A protein surface made of helices and short loops poses a mixed chemical problem. Its charged side chains and exposed backbone groups are comfortable in water, so a partner that covers them must replace the interactions they lose while also fitting the nonpolar groups in between. The site considered here, on a HEAT repeat protein from Actinomycetes, is such a surface, with arginines and aspartates scattered among aliphatic residues.

The target sequence, which may be one domain of the protein, is: METCDDVPGEQPHGSWRIRMLEQLRGPDLLLASNALLSLTYHEDDRDWLQTLLIDCVARGSDRQLRALSVTCMGHVARLDGVIRDDVLQLLRDLRSDPDLGGTAEDALDDVTSFADRR

The starting binder is an antibody Fv with these heavy and light variable domains: VH: QVQLQQSGPGLVKPSQTLSLTCGISGDSVSRSGVEWNWLRQSPSRGLEWLGRTKYYSKWNNDYAVSMKSRITINPDTSRNQFSLQLNSVTPEDTAVYYCARINLFTSGKRTTGMDVWGRGTLVTVSS VL: QSVLTQPPSASGTPGQRVTISCSGSSSNPESQYFNWYQQVPGKPPKLLIYYDDKRPSGVSDRFSGSKSGTSASLAISGLQSEDEADYYCEAVGIAAEEEVFGGGTKLTVL

Co-folded model of the target and the binder:
Amino acid sequence: METCDDVPGEQPHGSWRIRMLEQLRGPDLLLASNALLSLTYHEDDRDWLQTLLIDCVARGSDRQLRALSVTCMGHVARLDGVIRDDVLQLLRDLRSDPDLGGTAEDALDDVTSFADRR
Amino acid sequence: QVQLQQSGPGLVKPSQTLSLTCGISGDSVSRSGVEWNWLRQSPSRGLEWLGRTKYYSKWNNDYAVSMKSRITINPDTSRNQFSLQLNSVTPEDTAVYYCARINLFTSGKRTTGMDVWGRGTLVTVSS
Amino acid sequence: QSVLTQPPSASGTPGQRVTISCSGSSSNPESQYFNWYQQVPGKPPKLLIYYDDKRPSGVSDRFSGSKSGTSASLAISGLQSEDEADYYCEAVGIAAEEEVFGGGTKLTVL
Repeated sequence: METCDDVPGEQPHGSWRIRMLEQLRGPDLLLASNALLSLTYHEDDRDWLQTLLIDCVARGSDRQLRALSVTCMGHVARLDGVIRDDVLQLLRDLRSDPDLGGTAEDALDDVTSFADRR
Repeated sequence: QVQLQQSGPGLVKPSQTLSLTCGISGDSVSRSGVEWNWLRQSPSRGLEWLGRTKYYSKWNNDYAVSMKSRITINPDTSRNQFSLQLNSVTPEDTAVYYCARINLFTSGKRTTGMDVWGRGTLVTVSS
Repeated sequence: QSVLTQPPSASGTPGQRVTISCSGSSSNPESQYFNWYQQVPGKPPKLLIYYDDKRPSGVSDRFSGSKSGTSASLAISGLQSEDEADYYCEAVGIAAEEEVFGGGTKLTVL
């Protein structure tokens, strides 16, 4: 027996996204991290996802989840072969951040390696 | 340094549209990492957030759930301002209206609070 | 949607320490942080505390914020007559559809 709510999926519709957002906002860092990764890999609306990643960096309270959000920006470049200009600019600005700078450099390396084949 | 200048009529008749404008000096309405908000305040409801506009590669808006059916917030990059339209007003929409900035990223730190406010505009909805 | 509860009033005498509470009822309390605003009568709100306990430049260190679970607290030490104002908390979280403010606390300096 399989429930669609329990499987990280290729079903980017309302009920799955709502459940992922609930986990992302929740108190359990492992569940929140897994939700962010699942959204990064499986959410069909890539523009909405990149806006979410920016919001997580700006408004997140947990340092590890913020760092994962920056890593996920690099994953978007790997997965999609393209990244939005505002995400790229944020990564460049974060290079001087004492907490996120190294993670931002790694994400920028992903952008250089995998995005902008045009 | 950054200042918000509000303008708009202070008296609006019921069922009409309330329209306000917030001009920006010392910043840009389209700058990445800032969000431009409208709020209102009345004795009975206190401070209420109405919505915001923000430029993240394209214009994005968030609206309070209670206001979604009646509210529009529009940026204007050529005039460096953003506006509020609230349709079908009633006397319960009488309030002081504020615009405010959230500056998410500044010089290696973030605040996420509303750090610059307009001076407020009293709007009275009355026949 | 979320509700933030503040006492409607608080009071103290000059030199005392006063605290103002802000209680959330959100299902996601540990993913939130709180901002505080001071509003002197006739003026717009002014950002006083952000990220639970940080002060913007120009805000006195007599003001401090803290968070415990779903609740936040603003403390004002060395109370002065100029501190008489309304105080609002705001809860901030990831992907929130709305910004949420408390009902406000009127601080009277006796």

All structures and binding effects described here are predictions, not measurements, and may be mistaken. Numbering is sequential along each chain and follows no antibody convention. Binder residues are marked heavy or light, and all others belong to the target.

In the starting model, target Arg59 forms salt bridges with heavy Glu35 and light Glu99 and lies against light Tyr33 and light Val92. Heavy CDR3 covers the neighbouring Val57 and Ala58, heavy CDR2 reaches Asp47 and Ile54, and the light CDR3 backbone hydrogen-bonds to Arg25 and Asp55. Each candidate is built from and compared with the reference, meaning the best design so far.

## Candidate 1

Heavy R110N + light E30D leaves the predicted hold on the target about as it was. Heavy Arg110 hydrogen-bonds to the backbone of Val57, Ala58 and Gly60, whereas the shorter asparagine only grazes the surface. Light position 30 stays marginal with either acid. New contacts elsewhere, including a hydrogen bond from light Tyr33 to the Ala58 backbone, may offset the loss, as may the removal of a positive charge near Arg66. Neither mutation is kept.

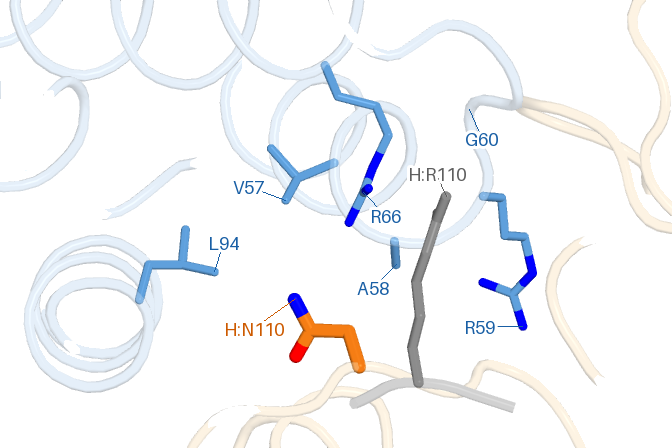
Heavy R110N beside target Val57, Ala58, Gly60 and Arg66, with the old side chain gray, the new one orange and target residues blue. Throughout, dashed lines are the polar contacts of just the one model drawn; the text counts only contacts that most of the models share.

## Candidate 2

For this binder, light G93N is predicted to hinder binding severely. Light Gly93 only brushes Asp55 and Arg59, yet with asparagine there the complex cannot be modelled reliably. The direct contacts do not explain this. Glycine may allow a backbone shape or a close approach that light CDR3 needs, and it is retained.

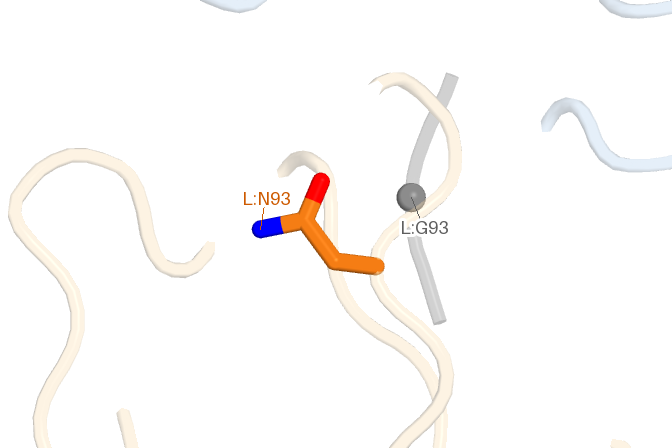
Light G93N, with no target residue near enough to be drawn.

## Candidate 3

Adding heavy F105L + light A95Q should make binding weaker. Heavy Phe105 spans a nonpolar patch formed by Val57, Ala58 and Leu90, of which leucine reaches only Leu90. Light Gln95 meets Leu52 but lacks the backbone hydrogen bonds that alanine makes to Arg25 and Asp55. Either loss could be responsible, and the starting design remains the reference.

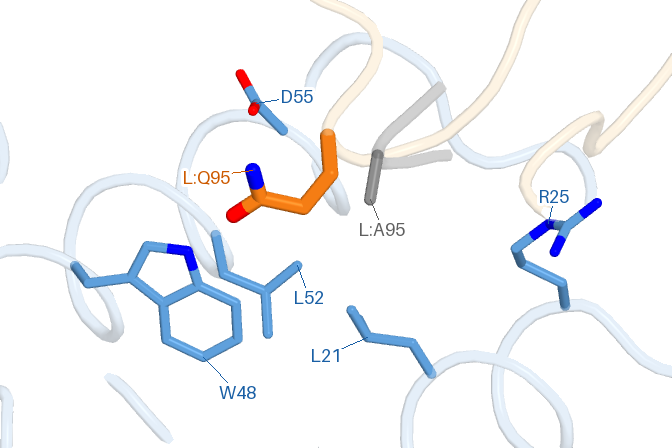
Light A95Q with target Arg25, Leu52 and Asp55.

## Candidate 4

Heavy R110Y + light S31N tightens the predicted hold relative to the reference. Heavy Tyr110 gives up the arginine's bonds to the target backbone and instead rests against Arg66, hydrogen-bonding to it. Where light Ser31 merely skims the target, asparagine bonds to the backbone of Arg25 and Gly26, while its own backbone bonds to Ser61. An amide both donates and accepts hydrogen bonds, which suits exposed peptide groups. This comparison cannot apportion the gain, and both mutations enter the new reference.

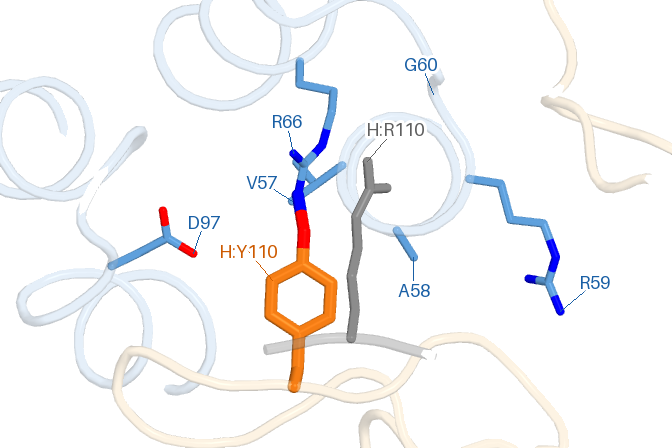
Heavy R110Y with target Val57 to Gly60, Arg66 and Asp97.

## Candidate 5

Heavy Y56D + heavy K58Y is expected to hinder binding greatly. In the reference, heavy Tyr56 lies over Thr51 and Ile54, and heavy Lys58 pairs with Asp47. The candidate has no dependable bound structure, so its contacts are unknown. Plausibly, it is costly to lose both the packing and the salt bridge while making the loop more negative near a target acid. The pair is discarded.

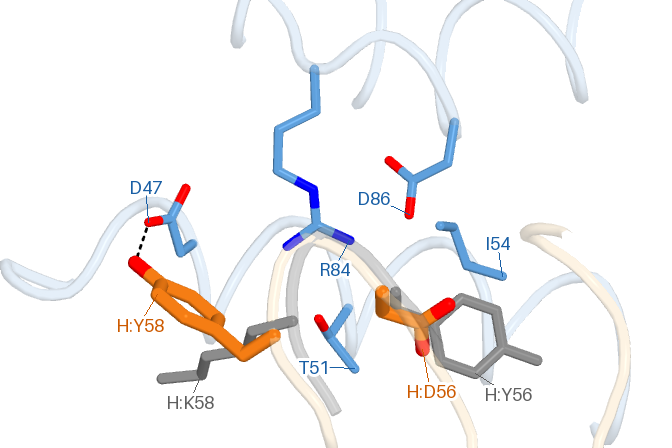
Heavy Y56D + heavy K58Y with target Asp47, Thr51 and Ile54.

## Candidate 6

With heavy S32N + heavy Y56F, binding should be weaker. Heavy Ser32 hydrogen-bonds to Asp86, while asparagine touches that residue without bonding. Heavy Phe56 keeps the tyrosine's contact with Thr51 but not with Ile54, and light Tyr33 loses its bond to the Ala58 backbone. Covering a carboxylate without satisfying it may contribute, though the two effects are not separated. The reference stands.

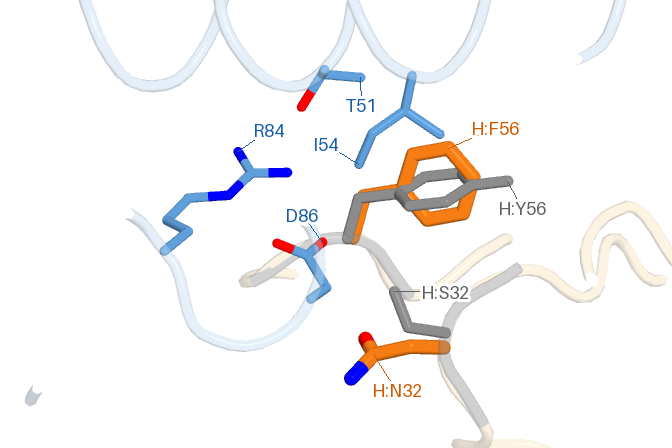
Heavy S32N + heavy Y56F with target Thr51, Ile54, Arg84 and Asp86.

## Candidate 7

Light A95Y + light E99A leaves the modelled hold looser. Light Tyr95 settles against Trp48 and Leu52 and hydrogen-bonds to Trp48, while the backbone bond at this position shifts from Asp55 to Arg25. Light Ala99, however, offers nothing in place of the glutamate's salt bridge to Arg59. A reasonable inference is that added aromatic contact fails to repay the loss of a countercharge for an enclosed arginine. Neither mutation goes forward.

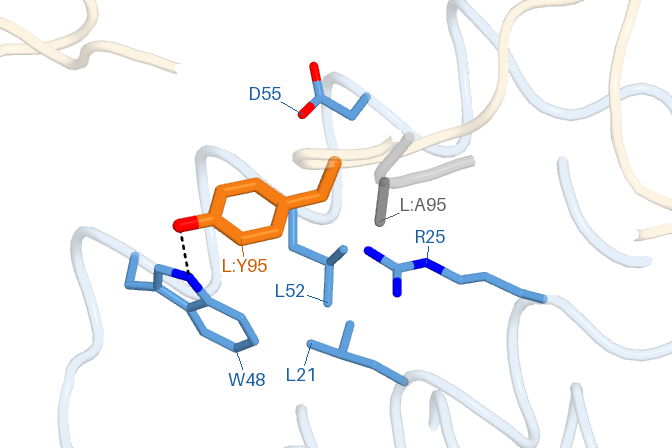
Light A95Y with target Arg25, Trp48, Leu52 and Asp55.

## Candidate 8

For this binder, heavy E35D + heavy F105S is computed to be a major hindrance. Heavy Glu35 forms a salt bridge with Arg59, and in this reference heavy Phe105 makes only glancing contact with Asp93. No trustworthy arrangement emerges for the candidate. Aspartate keeps the charge but may be too short to reach Arg59, and serine removes a ring that covers nonpolar surface in the starting model. Both are rejected.

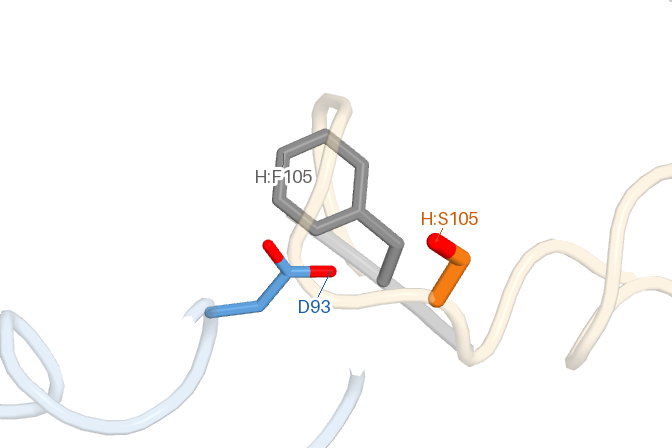
Heavy F105S near target Asp93, with the candidate superimposed on the reference pose.

## Candidate 9

Introducing heavy Y110R should make binding tighter. The tyrosine's hydrogen bond to Arg66 goes, and the restored arginine bonds to the backbone of Ala58 and Gly60. Backbone carbonyls at the end of a helix are good partners for a guanidinium group, which apparently outweighs repulsion from Arg66. This candidate becomes the reference. It differs from the start only by light S31N, so that mutation now accounts for the gain in candidate 4.

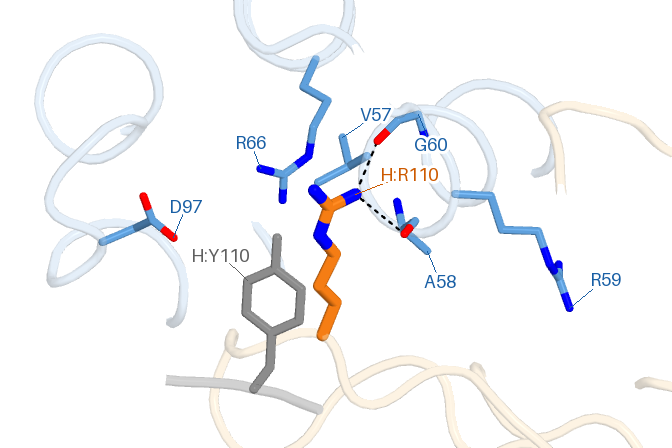
Heavy Y110R with target Ala58, Gly60 and Arg66.

## Candidate 10

Heavy G33F + heavy Y56F gives a tighter predicted hold than the reference. Heavy Gly33 has no lasting contact with the target, whereas phenylalanine reaches Ile54, Asp86 and Leu90. Heavy Phe56 stays on Ile54 but leaves Thr51. Nearby, heavy Lys58 regains its salt bridge to Asp47, while heavy Ser32 and heavy Ser57 lose hydrogen bonds. Filling vacant space over nonpolar residues is an attractive explanation, although neither mutation is tested alone. Both are carried forward.

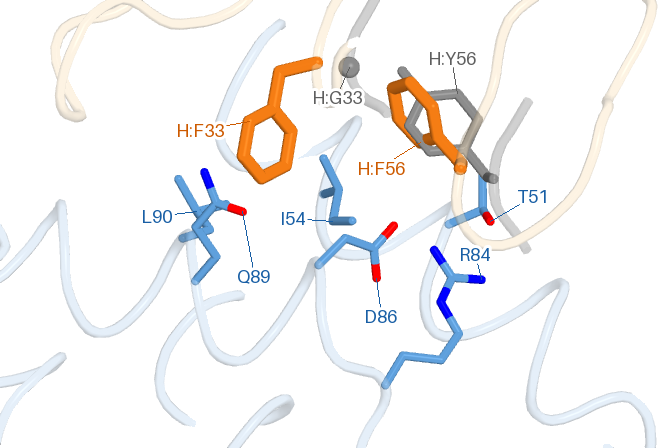
Heavy G33F + heavy Y56F with target Thr51, Ile54, Asp86 and Leu90.

## Candidate 11

In this setting, light N31S is predicted to be roughly neutral for binding. Serine keeps a hydrogen bond to the Arg25 backbone but loses the asparagine's links to Gly26 and Ser61, and heavy Phe56 picks up contact with Thr51. The earlier advantage of asparagine thus seems to depend on the rest of the interface. The reference keeps light Asn31.

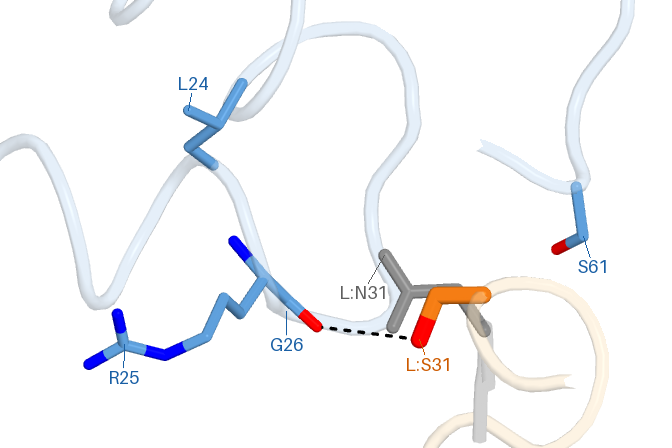
Light N31S with target Leu24, Arg25, Gly26 and Ser61.

## Candidate 12

Adding heavy L104Y should weaken binding. Leucine and tyrosine both sit against Ala58, so the immediate contact does not explain the difference. Light Tyr51 shifts from Ser61 to the Ala58 backbone, suggesting that the bulkier ring disturbs its surroundings near the centre of the interface. Heavy Leu104 stays.

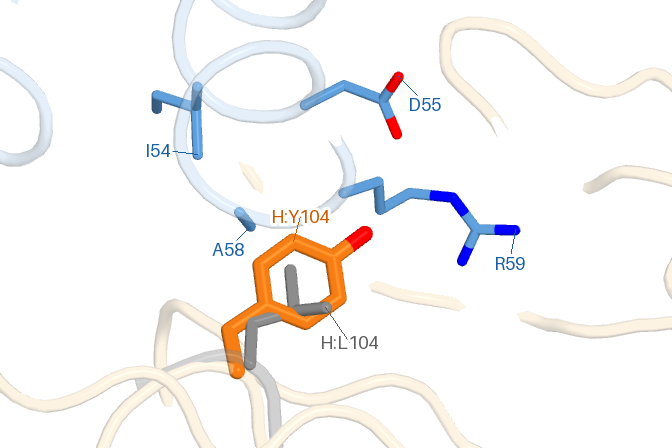
Heavy L104Y with target Ile54, Asp55, Ala58 and Arg59.

## Candidate 13

Heavy R52Q leaves the computed hold essentially unchanged. Heavy Arg52 places a positive charge close to Arg59, and glutamine removes it without forming a stable contact of its own. Light Tyr51 also parts from Ser61. The repulsion may be mild to begin with, given the binder's glutamates around Arg59. The mutation is not adopted.

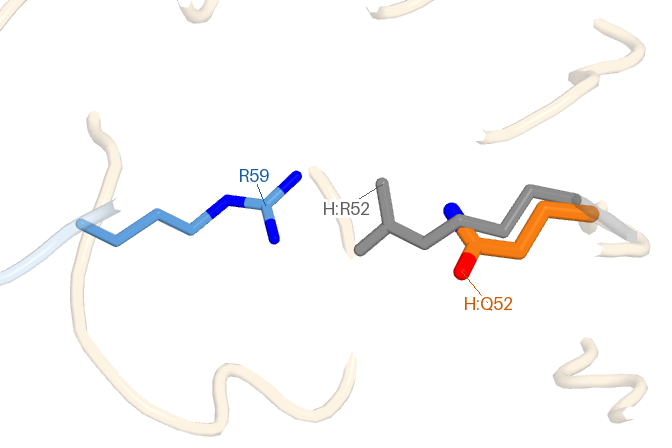
Heavy R52Q beside target Arg59.

## Candidate 14

Heavy F105E + heavy R110Y is predicted to hinder binding sharply. Heavy Glu105 abandons the ring's patch on Val57, Ala58 and Leu90 and brings a negative charge close to Asp93. Heavy Tyr110 loses the arginine's bonds to the target backbone and scarcely reaches Ala58 and Arg66, while light Asn31 and light Tyr51 also shed hydrogen bonds. Candidate 9 already favors arginine over tyrosine, and the acid probably compounds that cost. The reference is unchanged.

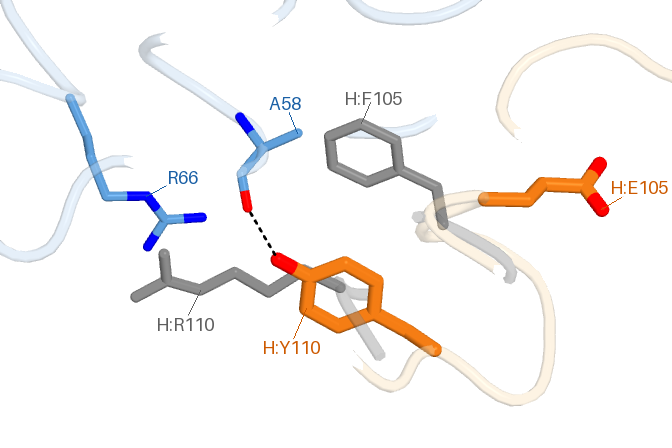
Heavy F105E + heavy R110Y with target Ala58 and Arg66, with the reference binder superimposed on the new pose.

## Candidate 15

Adding light E30K should make little difference to binding. Glutamate and lysine alike make only faint contact with Pro27. Elsewhere, heavy Phe56 gains Thr51 and light Tyr51 loses Ser61. Tolerance of a charge reversal suggests that this side chain faces mostly solvent, which also fits candidate 1. Light Glu30 is retained.

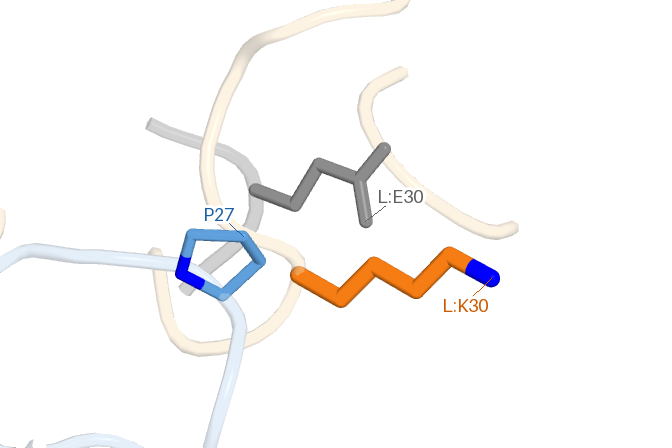
Light E30K beside target Pro27.

## The resulting design

Candidate 10 is the best design overall, carrying heavy G33F + heavy Y56F + light S31N. Its predicted binding is far better than that of the start, and its interface is modelled with confidence.

Its sequence is: VH: QVQLQQSGPGLVKPSQTLSLTCGISGDSVSRSFVEWNWLRQSPSRGLEWLGRTKYFSKWNNDYAVSMKSRITINPDTSRNQFSLQLNSVTPEDTAVYYCARINLFTSGKRTTGMDVWGRGTLVTVSS VL: QSVLTQPPSASGTPGQRVTISCSGSSSNPENQYFNWYQQVPGKPPKLLIYYDDKRPSGVSDRFSGSKSGTSASLAISGLQSEDEADYYCEAVGIAAEEEVFGGGTKLTVL

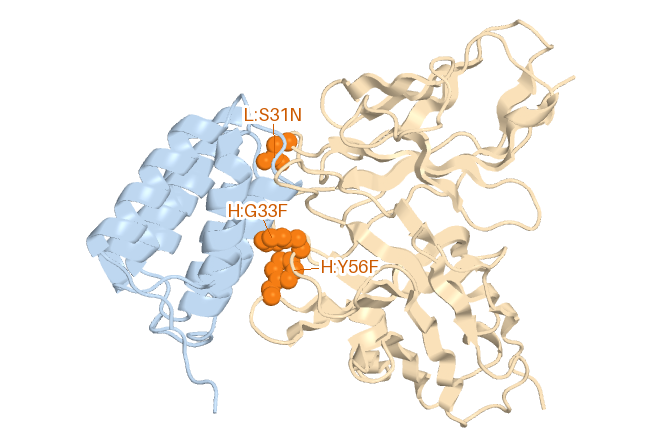
The whole final complex, with the target pale blue, the binder pale orange and the side chains that differ from the start shown as orange spheres.

## What the site asks of a binder

The predictions favor a binder organized around target Arg59, with glutamates at heavy 35 and light 99 supplying countercharge and light Tyr33 and light Val92 enclosing the side chain. They favor phenylalanines at heavy 33, 56 and 105 over the nonpolar surface of Ile54, Val57, Ala58 and Leu90, and a lysine at heavy 58 facing Asp47. These preferences rest on modelled contacts and paired mutations, so their individual weights are uncertain.

Single changes give clearer support for arginine over tyrosine at heavy 110, where it bonds to exposed target backbone, for leucine over tyrosine at heavy 104, and for glycine at light 93. Light 31 suits a small hydrogen-bonding residue, with asparagine ahead of serine or level with it depending on context. Charge at light 30 and heavy 52 appears to matter little.

The models argue against shortening or removing the acidic partners of Arg59, replacing the heavy-chain rings with acids or small polar groups, and adding bulk at light 93 or heavy 104. They favor added nonpolar surface where there is room for it and the central salt bridges remain intact.